Interviewer: What surface does this minibinder cover?

Designer: A largely helical face of the nucleoside triphosphate pyrophosphohydrolase from Agricanvirus, with hydrophobic and small polar side chains bordered by charges. The binder has 68 residues and three helices. All structures and binding effects here are computed, presumably sensible guesses rather than measurements.

Interviewer: The target sequence is: MADINYYELIRNWGKARNIIGGGSTPIDQFIKGTTEAAELWANVLGKEPAKLKDDIGDTLVCLTQSYGIAGSVVIEDAASHADQHLASLRKDYEAYGEWALKRFALKVLRSMSDISTQIEHAQFEPDRHCPDRLSDETAELVAVLTVIAENQGWTLEECLEEAYNDIKDRKGVMFNGGFVKEASLSVERAQEMLASGTVGGVGAEYLNGYISANS

The starting binder is: MSDFRRRLDDFRRDFFRRNFRDRDGPGAYKDLNGRTLREYYRGFFAFLLDFARDNDPDFFDLFRDFFR

In silico complex, binder last:
Amino acid sequence: MADINYYELIRNWGKARNIIGGGSTPIDQFIKGTTEAAELWANVLGKEPAKLKDDIGDTLVCLTQSYGIAGSVVIEDAASHADQHLASLRKDYEAYGEWALKRFALKVLRSMSDISTQIEHAQFEPDRHCPDRLSDETAELVAVLTVIAENQGWTLEECLEEAYNDIKDRKGVMFNGGFVKEASLSVERAQEMLASGTVGGVGAEYLNGYISANS
Amino acid sequence: MSDFRRRLDDFRRDFFRRNFRDRDGPGAYKDLNGRTLREYYRGFFAFLLDFARDNDPDFFDLFRDFFR
Repeated sequence: MADINYYELIRNWGKARNIIGGGSTPIDQFIKGTTEAAELWANVLGKEPAKLKDDIGDTLVCLTQSYGIAGSVVIEDAASHADQHLASLRKDYEAYGEWALKRFALKVLRSMSDISTQIEHAQFEPDRHCPDRLSDETAELVAVLTVIAENQGWTLEECLEEAYNDIKDRKGVMFNGGFVKEASLSVERAQEMLASGTVGGVGAEYLNGYISANS
Repeated sequence: MSDFRRRLDDFRRDFFRRNFRDRDGPGAYKDLNGRTLREYYRGFFAFLLDFARDNDPDFFDLFRDFFR
């Protein structure tokens, strides 16, 4: 069986929901990713390690969407370079002993802060954007997340798989920077969204289909 | 930890209200400059530091020193 590319599946979901393709921005999705990384850190402090699987996967989902919108770095290509950091990080994890999980949660937060500069540049200052630096910083973040997952008994792929399975059947459309769940739609609301001129492509196809099915 | 999510949401809402006053839809981030995103992360880490102090004082000192 060929390996499943969960990053590609997540991007395809994002395209189908207009997250990628006009409905959102690299910074908006990145800030959502920072929220998930903060929850990872909070769950470490709260001694709820069972929740870390979701936190790891959700962080990567948001980054996958952010990088998919920005277009300068393919996240799985950056993630493939994580191997160069693993030996050192595994030794650090063991050396930190009882503080290891807390220290690695801080490394996640630091990595998100470092990456934020390149996300800002990708969106607002493209002549300052350095895709190679973004890729390197991503590789390090993915390596840190991999070591956390391993020490909880998971692979990084298992975290991605769970996160994808949690979102794959969600219906809705990204509208003006916010995700509108299908349960929140009506024919009147969908018609107003289409009339606004701010939903195009796959999002417009989705709304037209909703109107047809519910009229 | 539901308290953490609520406090984080409050921080984000207050930050965006203060810095992106009544921006139109998806364009809210069009005017964000490097300075504003850095201000977000400064406030974000201050928020995290306050939360750590409230919930794990021993870890708070490690957290503070890690980001000096």

What happens with P26Y+Y29N, in the binder's loop between helices 1 and 2?

Designer: The pair is predicted to be harmless, with no real gain. Y29 rests on target I27, D28 and I31, whereas N29 only grazes D28. Position 26 skims target G177 either way. The starting design remains the incumbent, the one each mutant is built on and compared with.

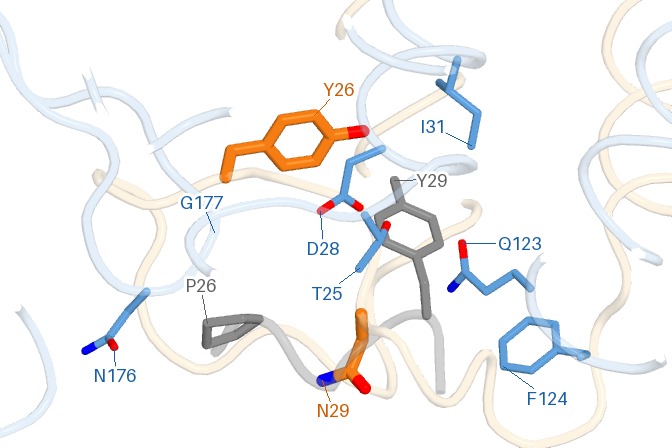
P26Y+Y29N near target D28, I31 and G177, with old side chains gray, new ones orange and target residues blue. Here and below, any dashes link polar atoms that lie close in one sampled model; a bond that most other predictions lack is treated as absent in the text.

Interviewer: And L32W, further along that loop?

Designer: It is predicted to be very helpful, and becomes the incumbent. Leucine touches target I27 and F124; tryptophan covers I27 and I31 and hydrogen-bonds to D28. Its broad ring and NH group plausibly suit a hydrophobic patch beside an acid. Elsewhere, binder R12 meets target T35, and binder G27 forms a backbone hydrogen bond with target G178.

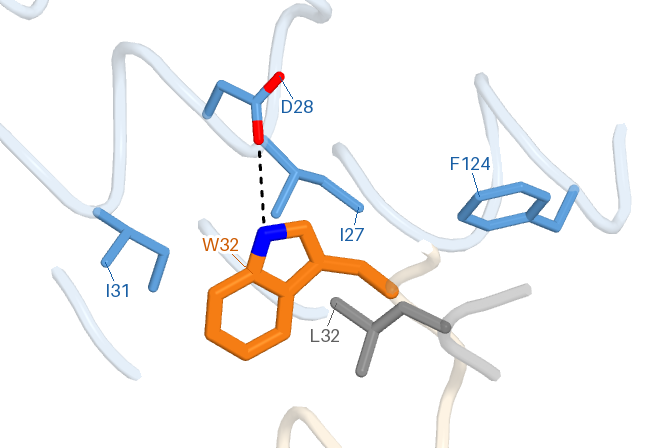
L32W beside target I27, D28, I31 and F124.

Interviewer: What about L8K, in helix 1?

Designer: That substitution is predicted to be very harmful. Leucine sits against target T35 and A38, and the mutant cannot be placed reliably. Burying a charge there is probably costly.

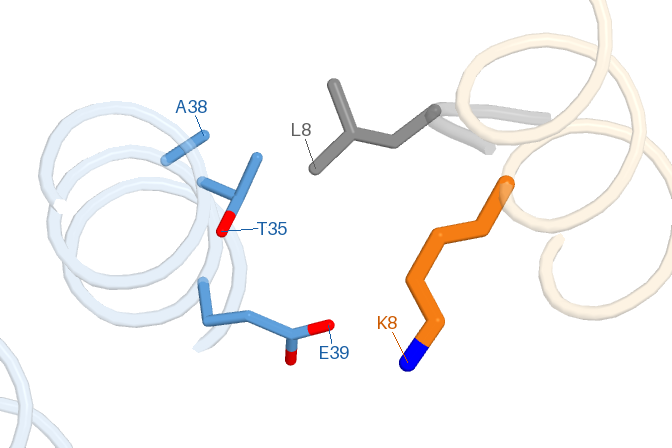
L8K overlaid on the earlier design's pose, near target T35, A38 and E39.

Interviewer: How does F59I fare, in helix 3?

Designer: It is predicted to be harmless, but is not kept. Isoleucine retains phenylalanine's contacts with target W41, L45, K102 and L106 and adds W99, so a ring seems unnecessary here. Farther away, the hydrogen bond from binder W32 to target D28 disappears.

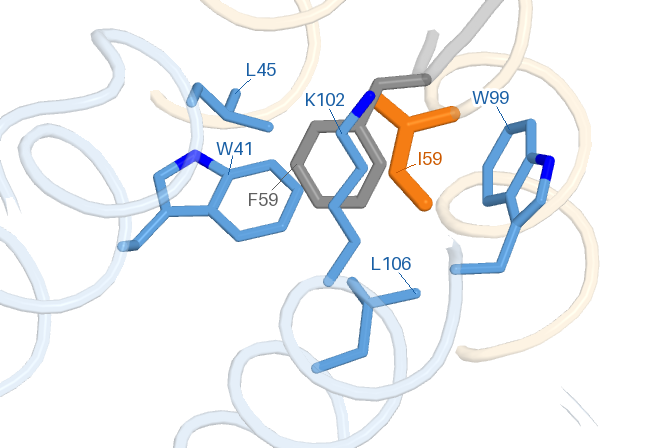
F59I among target W41, L45, W99, K102 and L106.

Interviewer: And N33Q, just before helix 2?

Designer: This one is predicted to be harmful. Asparagine only brushes target E120 and glutamine has no stable partner, which explains little. The effect may be indirect, since binder R12 loses target T35, and binder G27 and W32 lose their hydrogen bonds to the target.

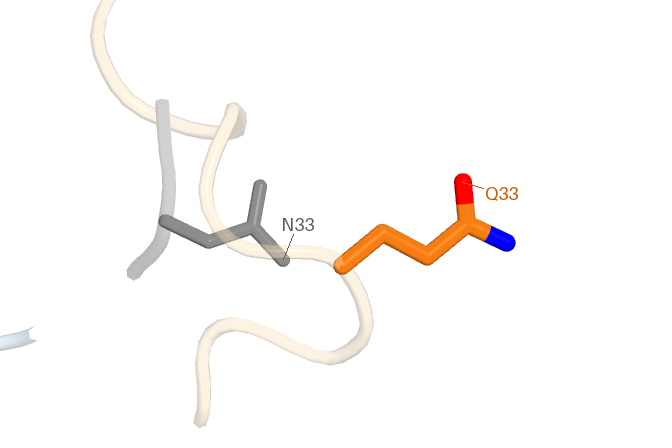
N33Q with the old binder overlaid on the new pose, and no target residue near enough to draw.

Interviewer: What does F45K do, in helix 2?

Designer: It is predicted to be harmless, and the incumbent stays. Phenylalanine lies on target L109 and S113, while lysine makes no lasting contact. Binder F67 picks up L109, which may compensate.

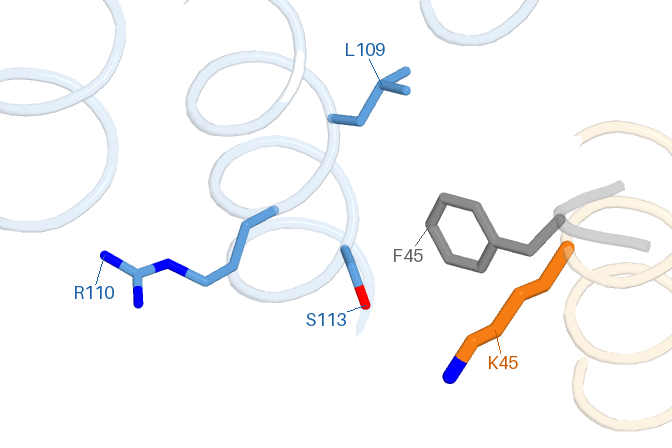
F45K near target L109, R110 and S113.

Interviewer: Back in the loop, what about W32F?

Designer: The swap is predicted to be very harmful. Phenylalanine still covers target I27 and I31 but cannot hydrogen-bond to D28. F59I loses that bond without penalty, so tryptophan's size and shape probably matter too. The target contacts of binder R12 and G27 also go.

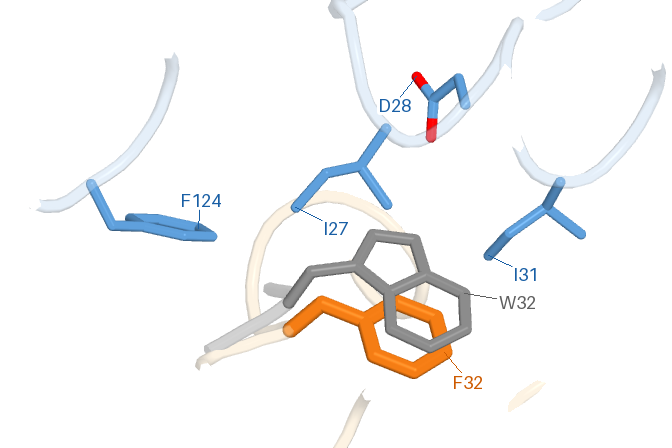
W32F beside target I27, D28, I31 and F124.

Interviewer: And L48Y+D56Q, in helix 2 and the following loop?

Designer: Together they are predicted to be very harmful. In the incumbent, L48 nestles against target W41 and L109, and D56 forms a salt bridge with target K102. The mutant has no trustworthy pose, and crowding, the lost charge or both could be responsible.

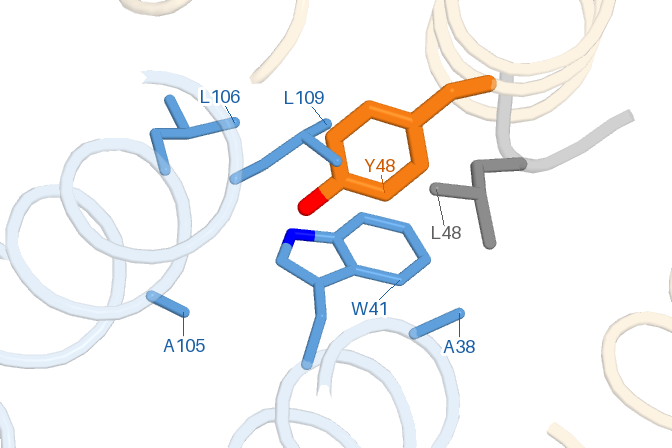
L48Y among target A38, W41 and L109.

Interviewer: What about M1R, at the binder's N-terminus?

Designer: It is predicted to be very harmful, leaving the binder's placement uncertain. Methionine has no steady hold on the target in the incumbent, so the contacts do not explain this.

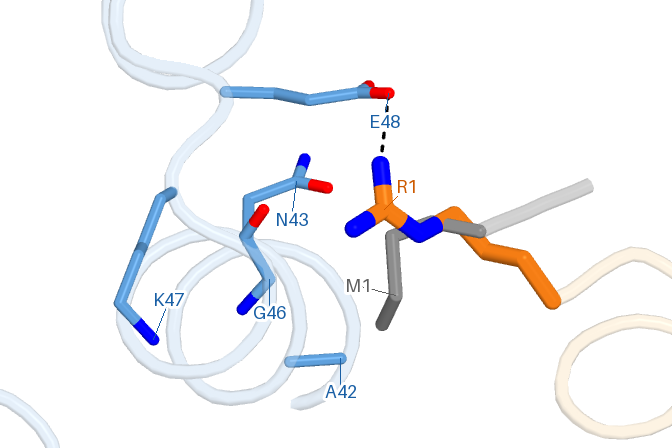
M1R near target A42, N43, K47 and E48.

Interviewer: How about F4R+F44L, in helices 1 and 2?

Designer: This mutant is predicted to be very harmful, and no dependable complex emerges. F4 spreads over target A38, E39, W41 and A42, and F44 over T34, A38 and L109. Losing both rings probably leaves that mostly nonpolar stretch poorly covered, though neither substitution can be singled out.

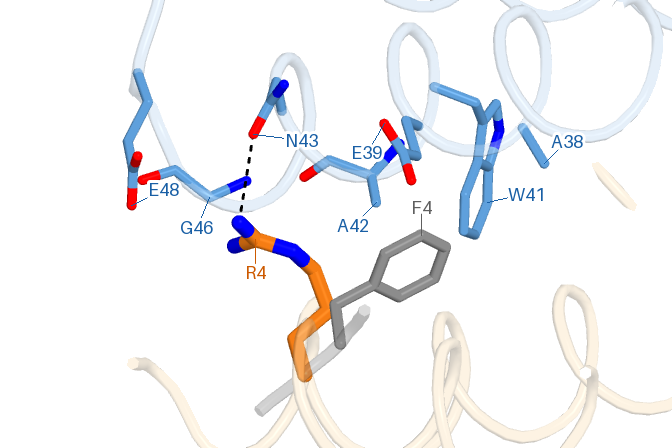
F4R beside target A38, E39, W41 and A42.

Interviewer: And A52Y, late in helix 2?

Designer: It is predicted to be very harmful. Alanine sits directly against target W41, and with tyrosine the binder finds no convincing position. There is probably too little room for a ring.

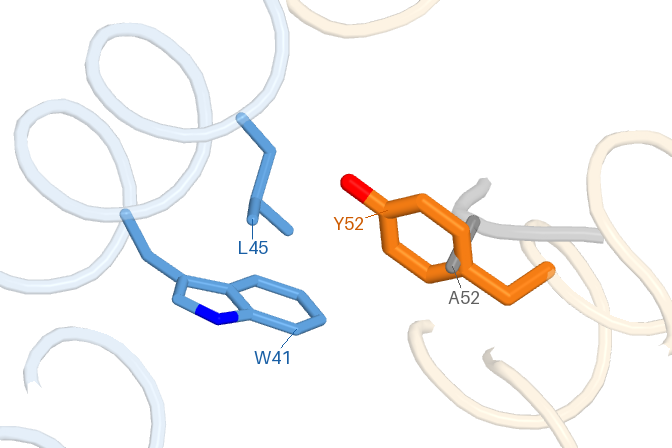
A52Y next to target W41 and L45.

Interviewer: What comes of K30Y+W32F, both in the first loop?

Designer: The combination is predicted to be very harmful, with no reliable pose. K30 merely grazes target D28, while W32 engages I27, D28 and I31. W32F does large damage alone and could account for this, leaving K30Y's role unknown.

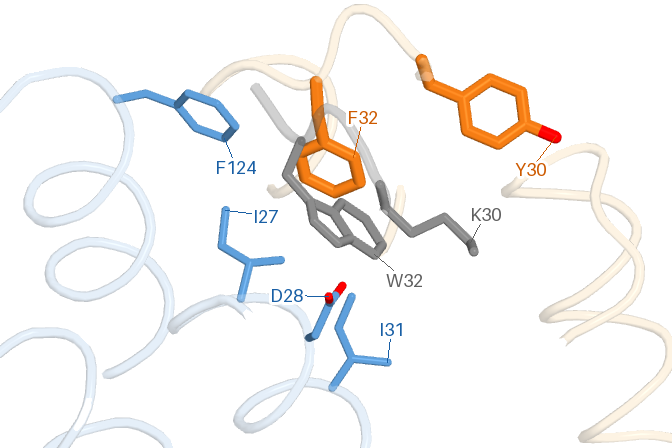
K30Y+W32F near target I27, D28, I31 and F124.

Interviewer: And R5E+Y41M, in helices 1 and 2?

Designer: The pair is predicted to be very helpful, and joins L32W in the new incumbent. Methionine gives up tyrosine's hydrogen bonds to target S116 and the M112 backbone, along with contacts to I31 and S113, but keeps touching T34 and S116 and reaches F30. A flexible nonpolar chain may fit better there. R5E trades a salt bridge with target E39 for a nearby like charge, which looks unfavorable, while binder R38 gains a salt bridge with target E120. Neither substitution appears alone, so credit cannot be assigned.

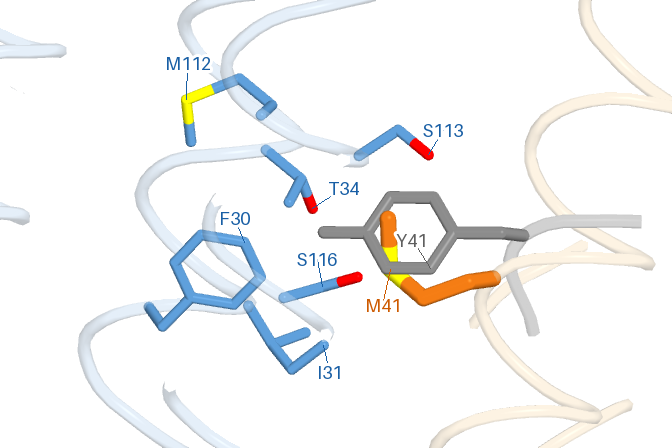
Y41M among target F30, T34, M112 and S116.

Interviewer: What about N33S, in the first loop?

Designer: It is predicted to be harmless, and is not adopted. Asparagine and serine both just skim target F124. Serine may disturb the loop less than the longer glutamine, although the incumbent differs between those comparisons.

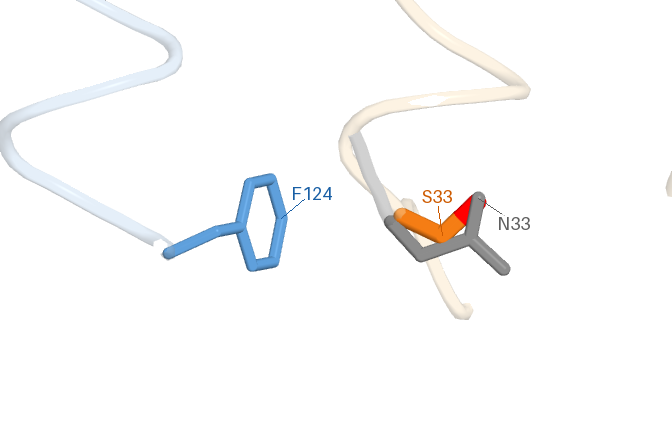
N33S near target F124.

Interviewer: How does F66T fare, near the end of helix 3?

Designer: That is predicted to be harmless, leaving the incumbent in place. Phenylalanine contacts target L106, K107 and R110, with a backbone hydrogen bond to R110. Threonine keeps only L106, suggesting this edge has contacts to spare.

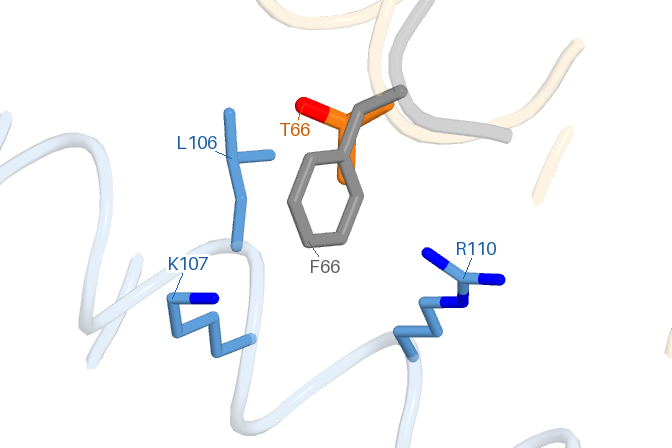
F66T beside target L106, K107 and R110.

Interviewer: And N33S+L48Y, in the first loop and helix 2?

Designer: The mutant is predicted to be harmful. Position 33 still skims target F124. Tyrosine keeps leucine's contacts with target W41 and L109 and adds hydrogen bonds to the A37 and A38 backbone, but binder R12 loses target T35. Since N33S alone is neutral, L48Y is the likely cause, perhaps because its bulk shifts the helices.

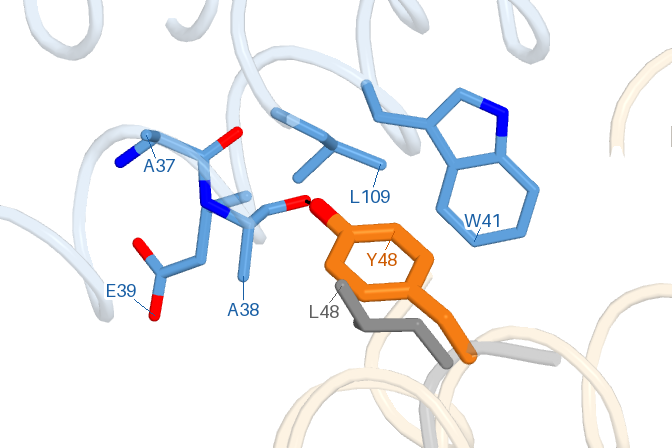
L48Y among target A37, A38, W41 and L109.

Interviewer: Which design comes out best?

Designer: L32W+R5E+Y41M, predicted to be far better than the start, with a confidently modelled interface. Its sequence is: MSDFERRLDDFRRDFFRRNFRDRDGPGAYKDWNGRTLREYMRGFFAFLLDFARDNDPDFFDLFRDFFR

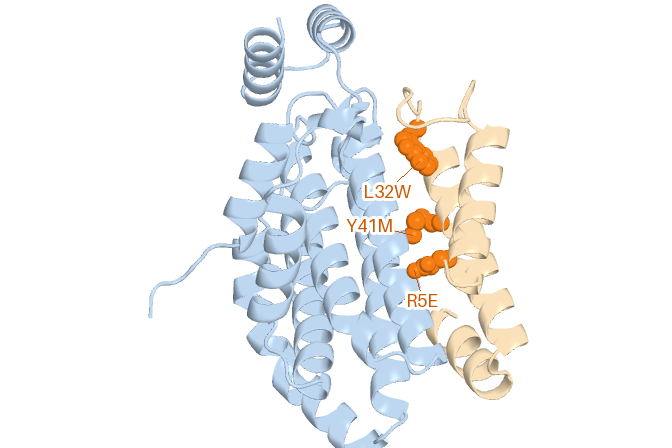
The whole final complex, with the target pale blue, the binder pale orange and side chains that differ from the start as orange spheres.

Interviewer: So what does this target want from a binder?

Designer: The predictions favor tryptophan at binder position 32, over target I27 and I31 and beside D28. They favor M41 against target F30, T34 and S116, though only its combination with E5 is supported. Along the target helix from T34 to A42, they favor nonpolar side chains of fitting size: leucine at binder positions 8 and 48, small alanine at 52, and the F4 and F44 pair retained. Binder R12 on target T35 also accompanies the better designs.

Binder positions 45, 59 and 66 look more forgiving, and 33 accepts serine. The predictions argue against lysine at 8, phenylalanine at 32, tyrosine at 52 and probably 48, and, for less clear reasons, glutamine at 33 and arginine at 1. On this surface, they seem to reward a close fit more than extra hydrogen bonds.